Student: The target is the tRNA-binding domain of the phenylalanine--tRNA ligase beta subunit from Campylobacter jejuni.

Target sequence: LKAPDKVVVGYVKEKIKHENSDKLSICQVDIGSETLQIVCGAANVDAGQFVAVATKGAIMPNGMEIKEAKLRGVDSCGMLCSSLELGFEKINEGIMLLDESIGKLELGRPLN

Starting minibinder: GYEEYLKELREILKEAIRLKDIIDDREEKGVKNSVTKKERKRVHELVDRATELREMIKAIARKRGGESKEAKDLFEQWNDIMFWSHFYVGPN

Predicted structure:
Amino acid sequence: LKAPDKVVVGYVKEKIKHENSDKLSICQVDIGSETLQIVCGAANVDAGQFVAVATKGAIMPNGMEIKEAKLRGVDSCGMLCSSLELGFEKINEGIMLLDESIGKLELGRPLN
Amino acid sequence: GYEEYLKELREILKEAIRLKDIIDDREEKGVKNSVTKKERKRVHELVDRATELREMIKAIARKRGGESKEAKDLFEQWNDIMFWSHFYVGPN
Repeated sequence: LKAPDKVVVGYVKEKIKHENSDKLSICQVDIGSETLQIVCGAANVDAGQFVAVATKGAIMPNGMEIKEAKLRGVDSCGMLCSSLELGFEKINEGIMLLDESIGKLELGRPLN
Repeated sequence: GYEEYLKELREILKEAIRLKDIIDDREEKGVKNSVTKKERKRVHELVDRATELREMIKAIARKRGGESKEAKDLFEQWNDIMFWSHFYVGPN
């Protein structure tokens, strides 16, 4: 299976609860070249995780284009993806958590 | 065919928008657990079906010189629903 273009390895440096939603977290996600603020609605997101980051302009298998958005008043510059959203089989609940089964976890490395 | 797929895509968009309006209203009012298990399942079913319909429409459109304006407009509306679903209903 092959992930979409512009989906890269990221590392969640910080996660804080969105004050205006009981589901949303505000994450600072390092993709090597920069750190992106990304809002995430998955219950399993936490600091210290390696994640699949769909960056601006990525086209997901379902046709969704990733763009900058404002979610309950907070800017989000990407999306943290589940394995199903990337076109893979389900491997865990919520966002996909990466480990070395996919190879070296080099930040910013494309998953395609 | 193409017109039947497009009709279905329009119809399920209406249902997805209705669910979105209900869920968004609950969220705005501060209701905890704003999405029921039944609603989550239904939204995921609608998103999955819309994905299938888009692929079938695109396959036919490639043989005919591209998507119609109506198809493109529906795809954009569905992109908004899919984005909303990811964040406010949860990834499938």

All structures and binding outcomes here are predictions, with no measurements behind them. What do the binder mutations M82Y and Y88R do?

Tutor: Predicted affinity falls. In the parent sequence, these helix 3 residues both meet the target: M82 lies against its N62 and M64, and Y88 against its L24, L71 and R72. The variant cannot be placed reliably. Arginine may be repelled by target R72, but either mutation could be responsible.

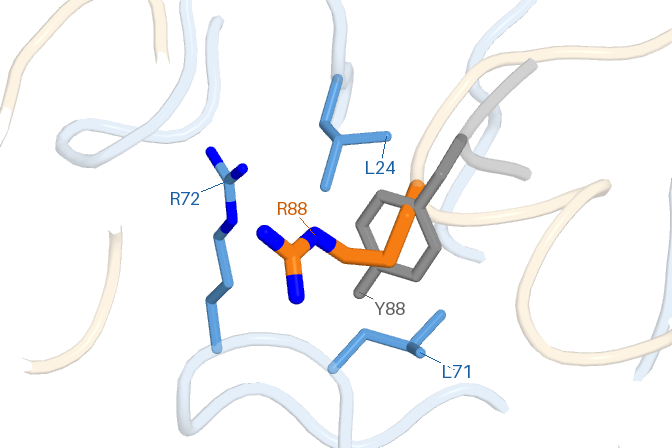
Y88R beside target L24, L71 and R72, with the old side chain gray, the new one orange and target residues blue. The close-ups each come from a single predicted structure, whose polar contacts are dashed; the text follows the consensus of the predictions, so the two can differ.

Student: What about F83E with Y88S?

Tutor: The predicted effect is negative. Binder F83 rests on target M64 and A69, so the pair removes aromatic rings from both that patch and the one around target L71. Lost nonpolar contact is a plausible cause, though the variant's position is uncertain.

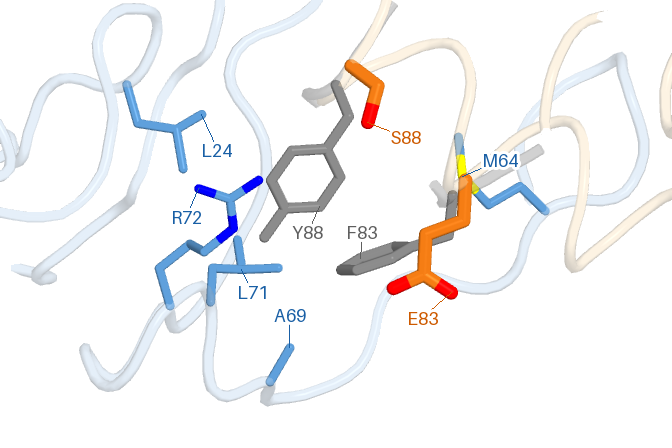
F83E and Y88S with target L24, M64, A69, L71 and R72.

Student: And R54K with H86E?

Tutor: They are predicted to be damaging. Binder R54, in helix 2, hydrogen-bonds to the backbone of target N62 and G63, while binder H86 touches target M79 and hydrogen-bonds to target E85. No dependable arrangement emerges, but glutamate at 86 could turn that bond into repulsion.

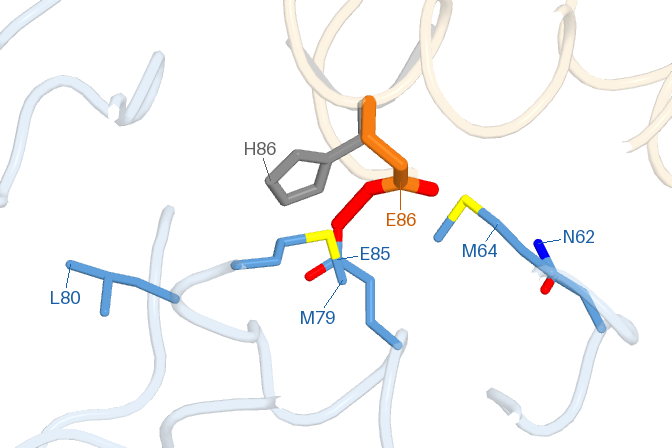
H86E near target M64, M79 and E85.

Student: How does T51D fare?

Tutor: It is predicted to be tolerated, without displacing the parent sequence. In helix 2, T51 sits against target N62, which aspartate only grazes. The salt bridge from binder D80 to target K67 also goes, as does R54's packing against target G63, suggesting that these contacts are dispensable.

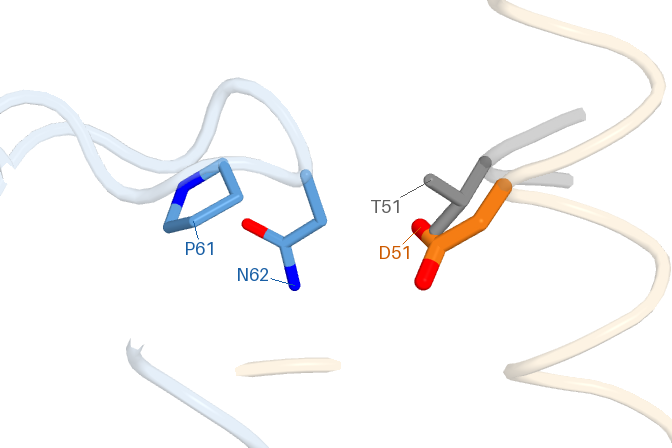
T51D beside target P61 and N62.

Student: What happens with N79G and F87R?

Tutor: Predicted affinity falls sharply. Binder N79 only skims target G63 and M64, whereas F87 nestles against target V39, L71 and M79. Glycine may loosen helix 3, and arginine may suit that site poorly, but with no trustworthy model of the complex, both remain guesses.

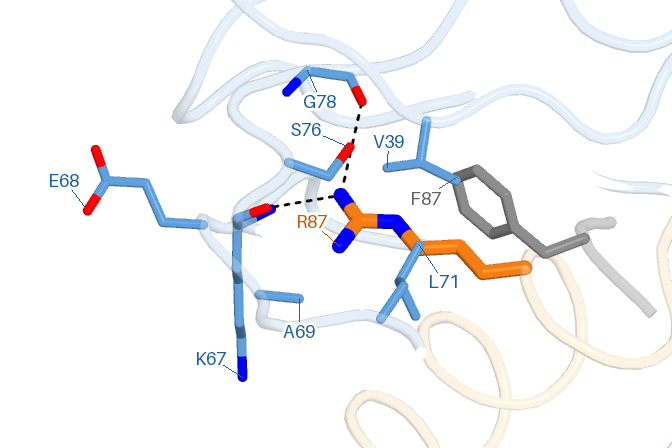
F87R near target V39, A69 and L71.

Student: Suppose F87S comes with Y88R?

Tutor: That is predicted to be damaging, and the binding geometry is unresolved. The neighboring rings that cover target L71 are both gone. Serine probably fills little of the vacated space, and arginine again brings positive charge toward target R72.

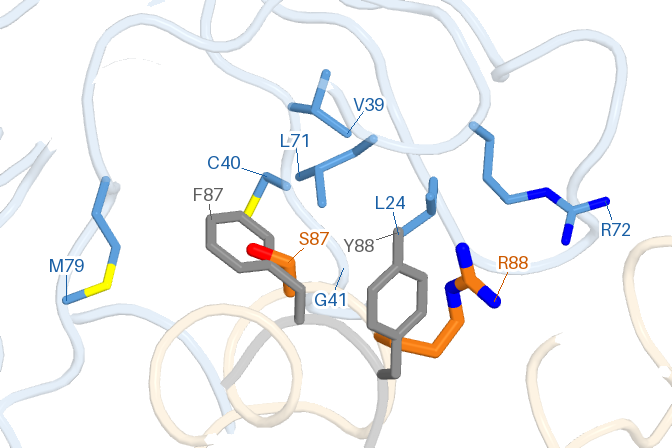
F87S and Y88R with target L24, V39, L71, R72 and M79.

Student: How about S68L and H86L?

Tutor: Their predicted effect is negative. Binder S68 is a loop residue with no consistent target contact, while leucine at 86 cannot keep histidine's hydrogen bond to target E85. That makes H86L the likelier cause, although it is not isolated and the variant has no clear placement.

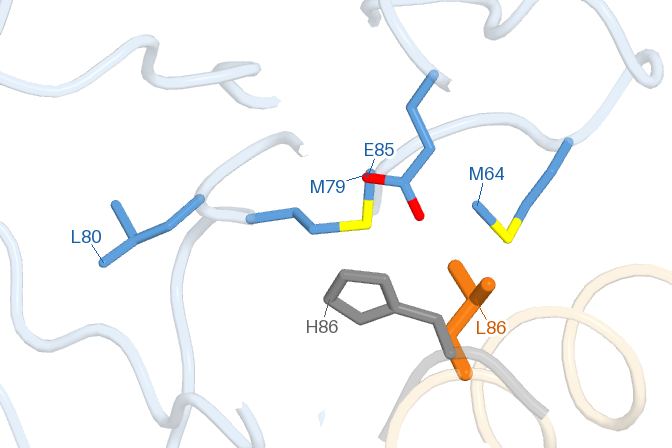
H86L with target M64, M79, L80 and E85.

Student: What does R54Q do alone?

Tutor: Predicted affinity is about unchanged, so the parent sequence stays. Glutamine gives up arginine's hydrogen bonds to the target backbone and just brushes target N62, and binder D80 loses its salt bridge. Arginine therefore seems unnecessary here, which casts suspicion on H86E in the earlier pair.

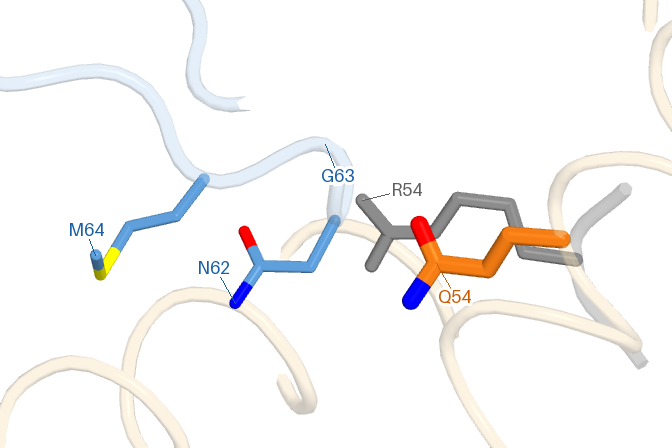
R54Q beside target N62, G63 and M64.

Student: And E27L with K32L?

Tutor: They are predicted to be tolerated, but are not kept. In helix 1, E27 is close to the similarly charged target D22; leucine removes that charge but hardly reaches target R72. Loop position 32 only skims target D22 either way. Any relief may be offset by lost contacts from binder D80 and P91.

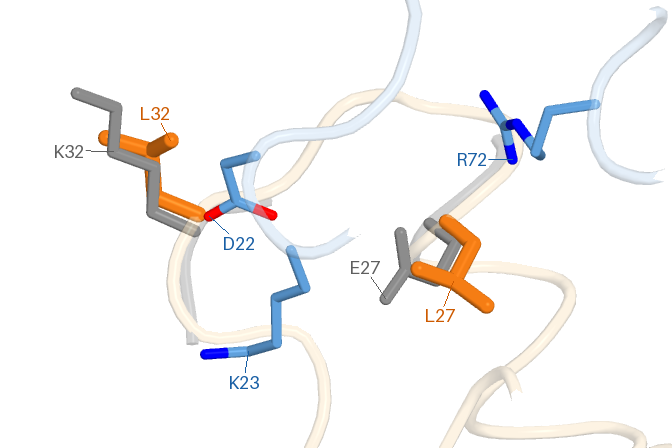
E27L and K32L near target D22, K23 and R72.

Student: What about F87H with Y88E?

Tutor: Predicted affinity rises, and this variant becomes the parent sequence. E88 trades tyrosine's packing for a salt bridge with target R72, while H87 keeps contact with target L71 but leaves V39 and M79. Elsewhere, binder N33 gains a backbone hydrogen bond to target D22, and the links to target K67 and S82 are lost. Charge pairing may explain the gain, though neither mutation is isolated. Evidently the original rings are replaceable.

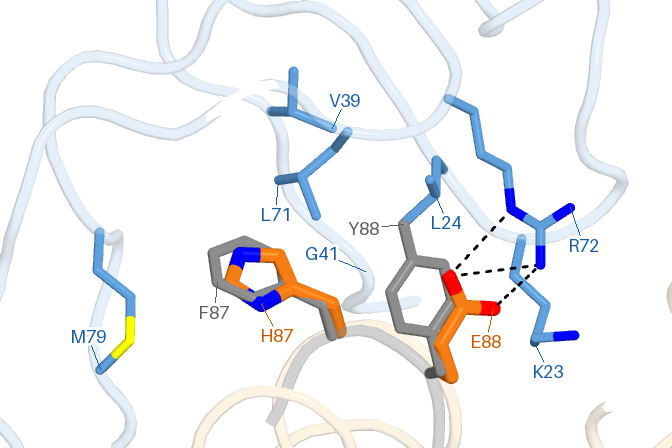
F87H and Y88E with target L24, V39, L71, R72 and M79.

Student: How does F83L compare with that parent sequence?

Tutor: It is predicted to be damaging. Here F83 spans target M64, A69 and L71, while leucine reaches only M64. New contacts from binder N79 and M82 apparently fail to compensate, suggesting that this site needs the ring's reach as well as its nonpolar character.

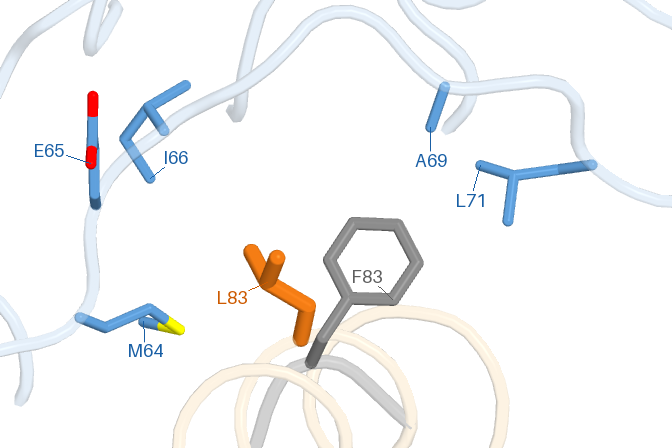
F83L near target M64, A69 and L71.

Student: What comes of E27D and H87E?

Tutor: The predicted effect is strongly positive, and both enter the parent sequence. E27 forms salt bridges with target K23 and R72 but lies near target D22. The shorter D27 keeps the R72 bridge and hydrogen-bonds to target S21 and the D22 backbone. E87 retains histidine's contact with target L71 and adds a hydrogen bond to the backbone of target G41.

Carboxylates are good acceptors for backbone amides, which may explain why these fit, though their shares cannot be separated. Helix 3 contacts also shift, with binder N79 and M82 taking over from F83 against target M64.

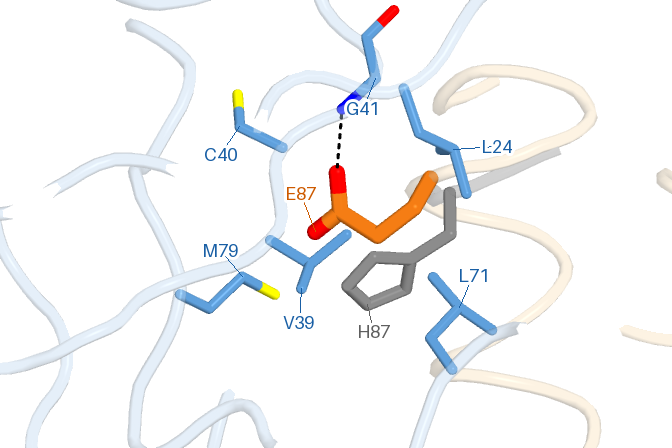
H87E near target V39, G41 and L71.

Student: And D27W with M82I?

Tutor: Predicted affinity falls steeply, and no reliable bound arrangement remains. Bulky, uncharged tryptophan cannot reproduce aspartate's bonds to target S21, D22 and R72. Branched isoleucine may also fit target M64 less well than flexible methionine does.

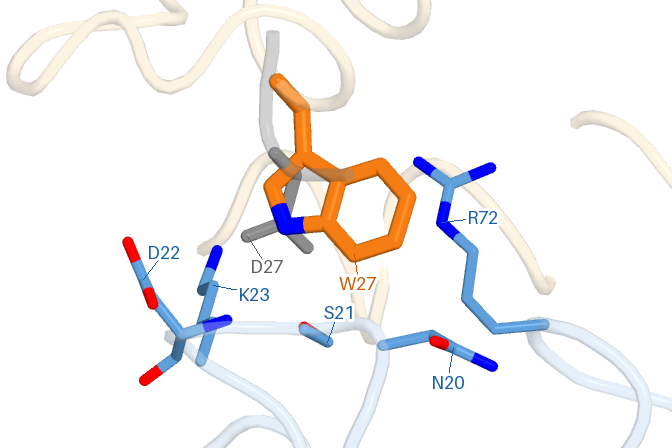
D27W near target S21, D22 and R72.

Student: What does N79W do?

Tutor: It is predicted to be advantageous and joins the parent sequence. In helix 3, N79 touches target M64 and E65 and hydrogen-bonds to the E65 backbone. Tryptophan keeps such a bond while spreading across target M64, K67 and A69. Binder W78 also settles against target G63 and M64, though the contacts from T51 to target N62 and from F83 to target S76 disappear. This gain belongs to a single mutation, probably through broader packing.

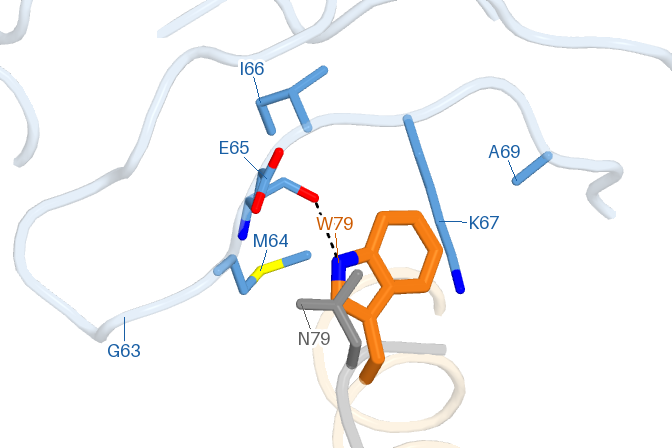
N79W with target M64, E65, K67 and A69.

Student: How about E28A?

Tutor: The predicted effect is neutral, and it is not carried forward. Glutamate and alanine alike make only glancing contact with target N20 and R72, so this helix 1 side chain seems to contribute little.

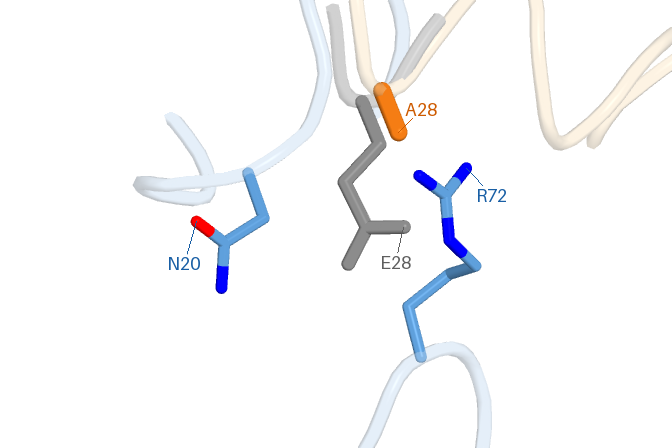
E28A beside target N20 and R72.

Student: And W78Y with E88L?

Tutor: The pair is predicted to be severely damaging. Tyrosine loses W78's hold on target G63 and M64. Leucine still touches target L24 and gains a backbone hydrogen bond to target K23, but gives up the salt bridge with target R72. Binder E28 pairs with that arginine instead, while binder E76 loses its bridge to target K67 and M82 leaves target N62. Either mutation could drive the decline.

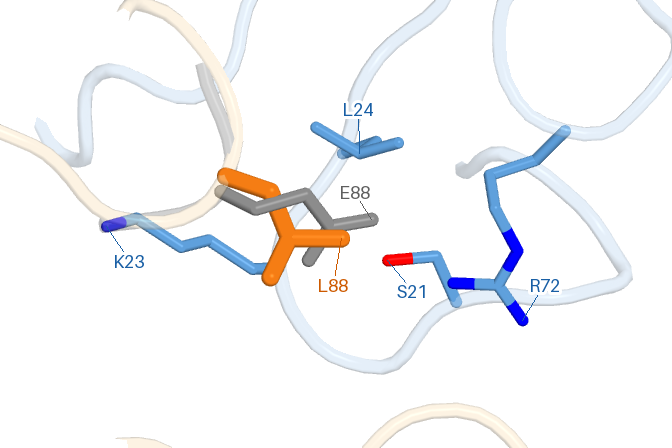
E88L with target S21, K23, L24 and R72.

Student: Which design ranks highest overall?

Tutor: The one carrying E27D, N79W, F87E and Y88E relative to the start. Its predicted affinity is far higher, and its interface is modelled with confidence.

Final sequence: GYEEYLKELREILKEAIRLKDIIDDRDEKGVKNSVTKKERKRVHELVDRATELREMIKAIARKRGGESKEAKDLFEQWWDIMFWSHEEVGPN

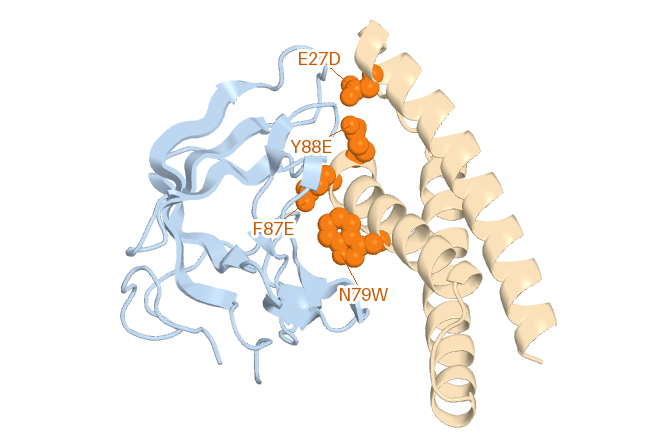
The final complex, with the target pale blue, the binder pale orange and side chains that differ from the start as orange spheres.

Student: So what does this target want from a binder?

Tutor: The predictions favor an interface carried mainly by helix 3, with large nonpolar side chains over target M64, A69 and L71. Binder W79 and F83 have the clearest support, from single mutations, and W78, M82 and W84 extend that surface. Histidine at 86 appears worth keeping as a partner for target E85.

They also favor well-placed acidic residues, although that evidence comes from paired mutations: D27 in helix 1 bonding to the target's S21 and D22 loop, E87 reaching the backbone of target G41, and both D27 and E88 pairing with target R72. Binder positions 28, 32, 51 and 54 look more forgiving. The predictions argue against a smaller side chain at 83 and, less certainly, against arginine or serine at 87 or 88, leucine at 88, glycine at 79, tryptophan at 27, and replacing W78, M82 or H86.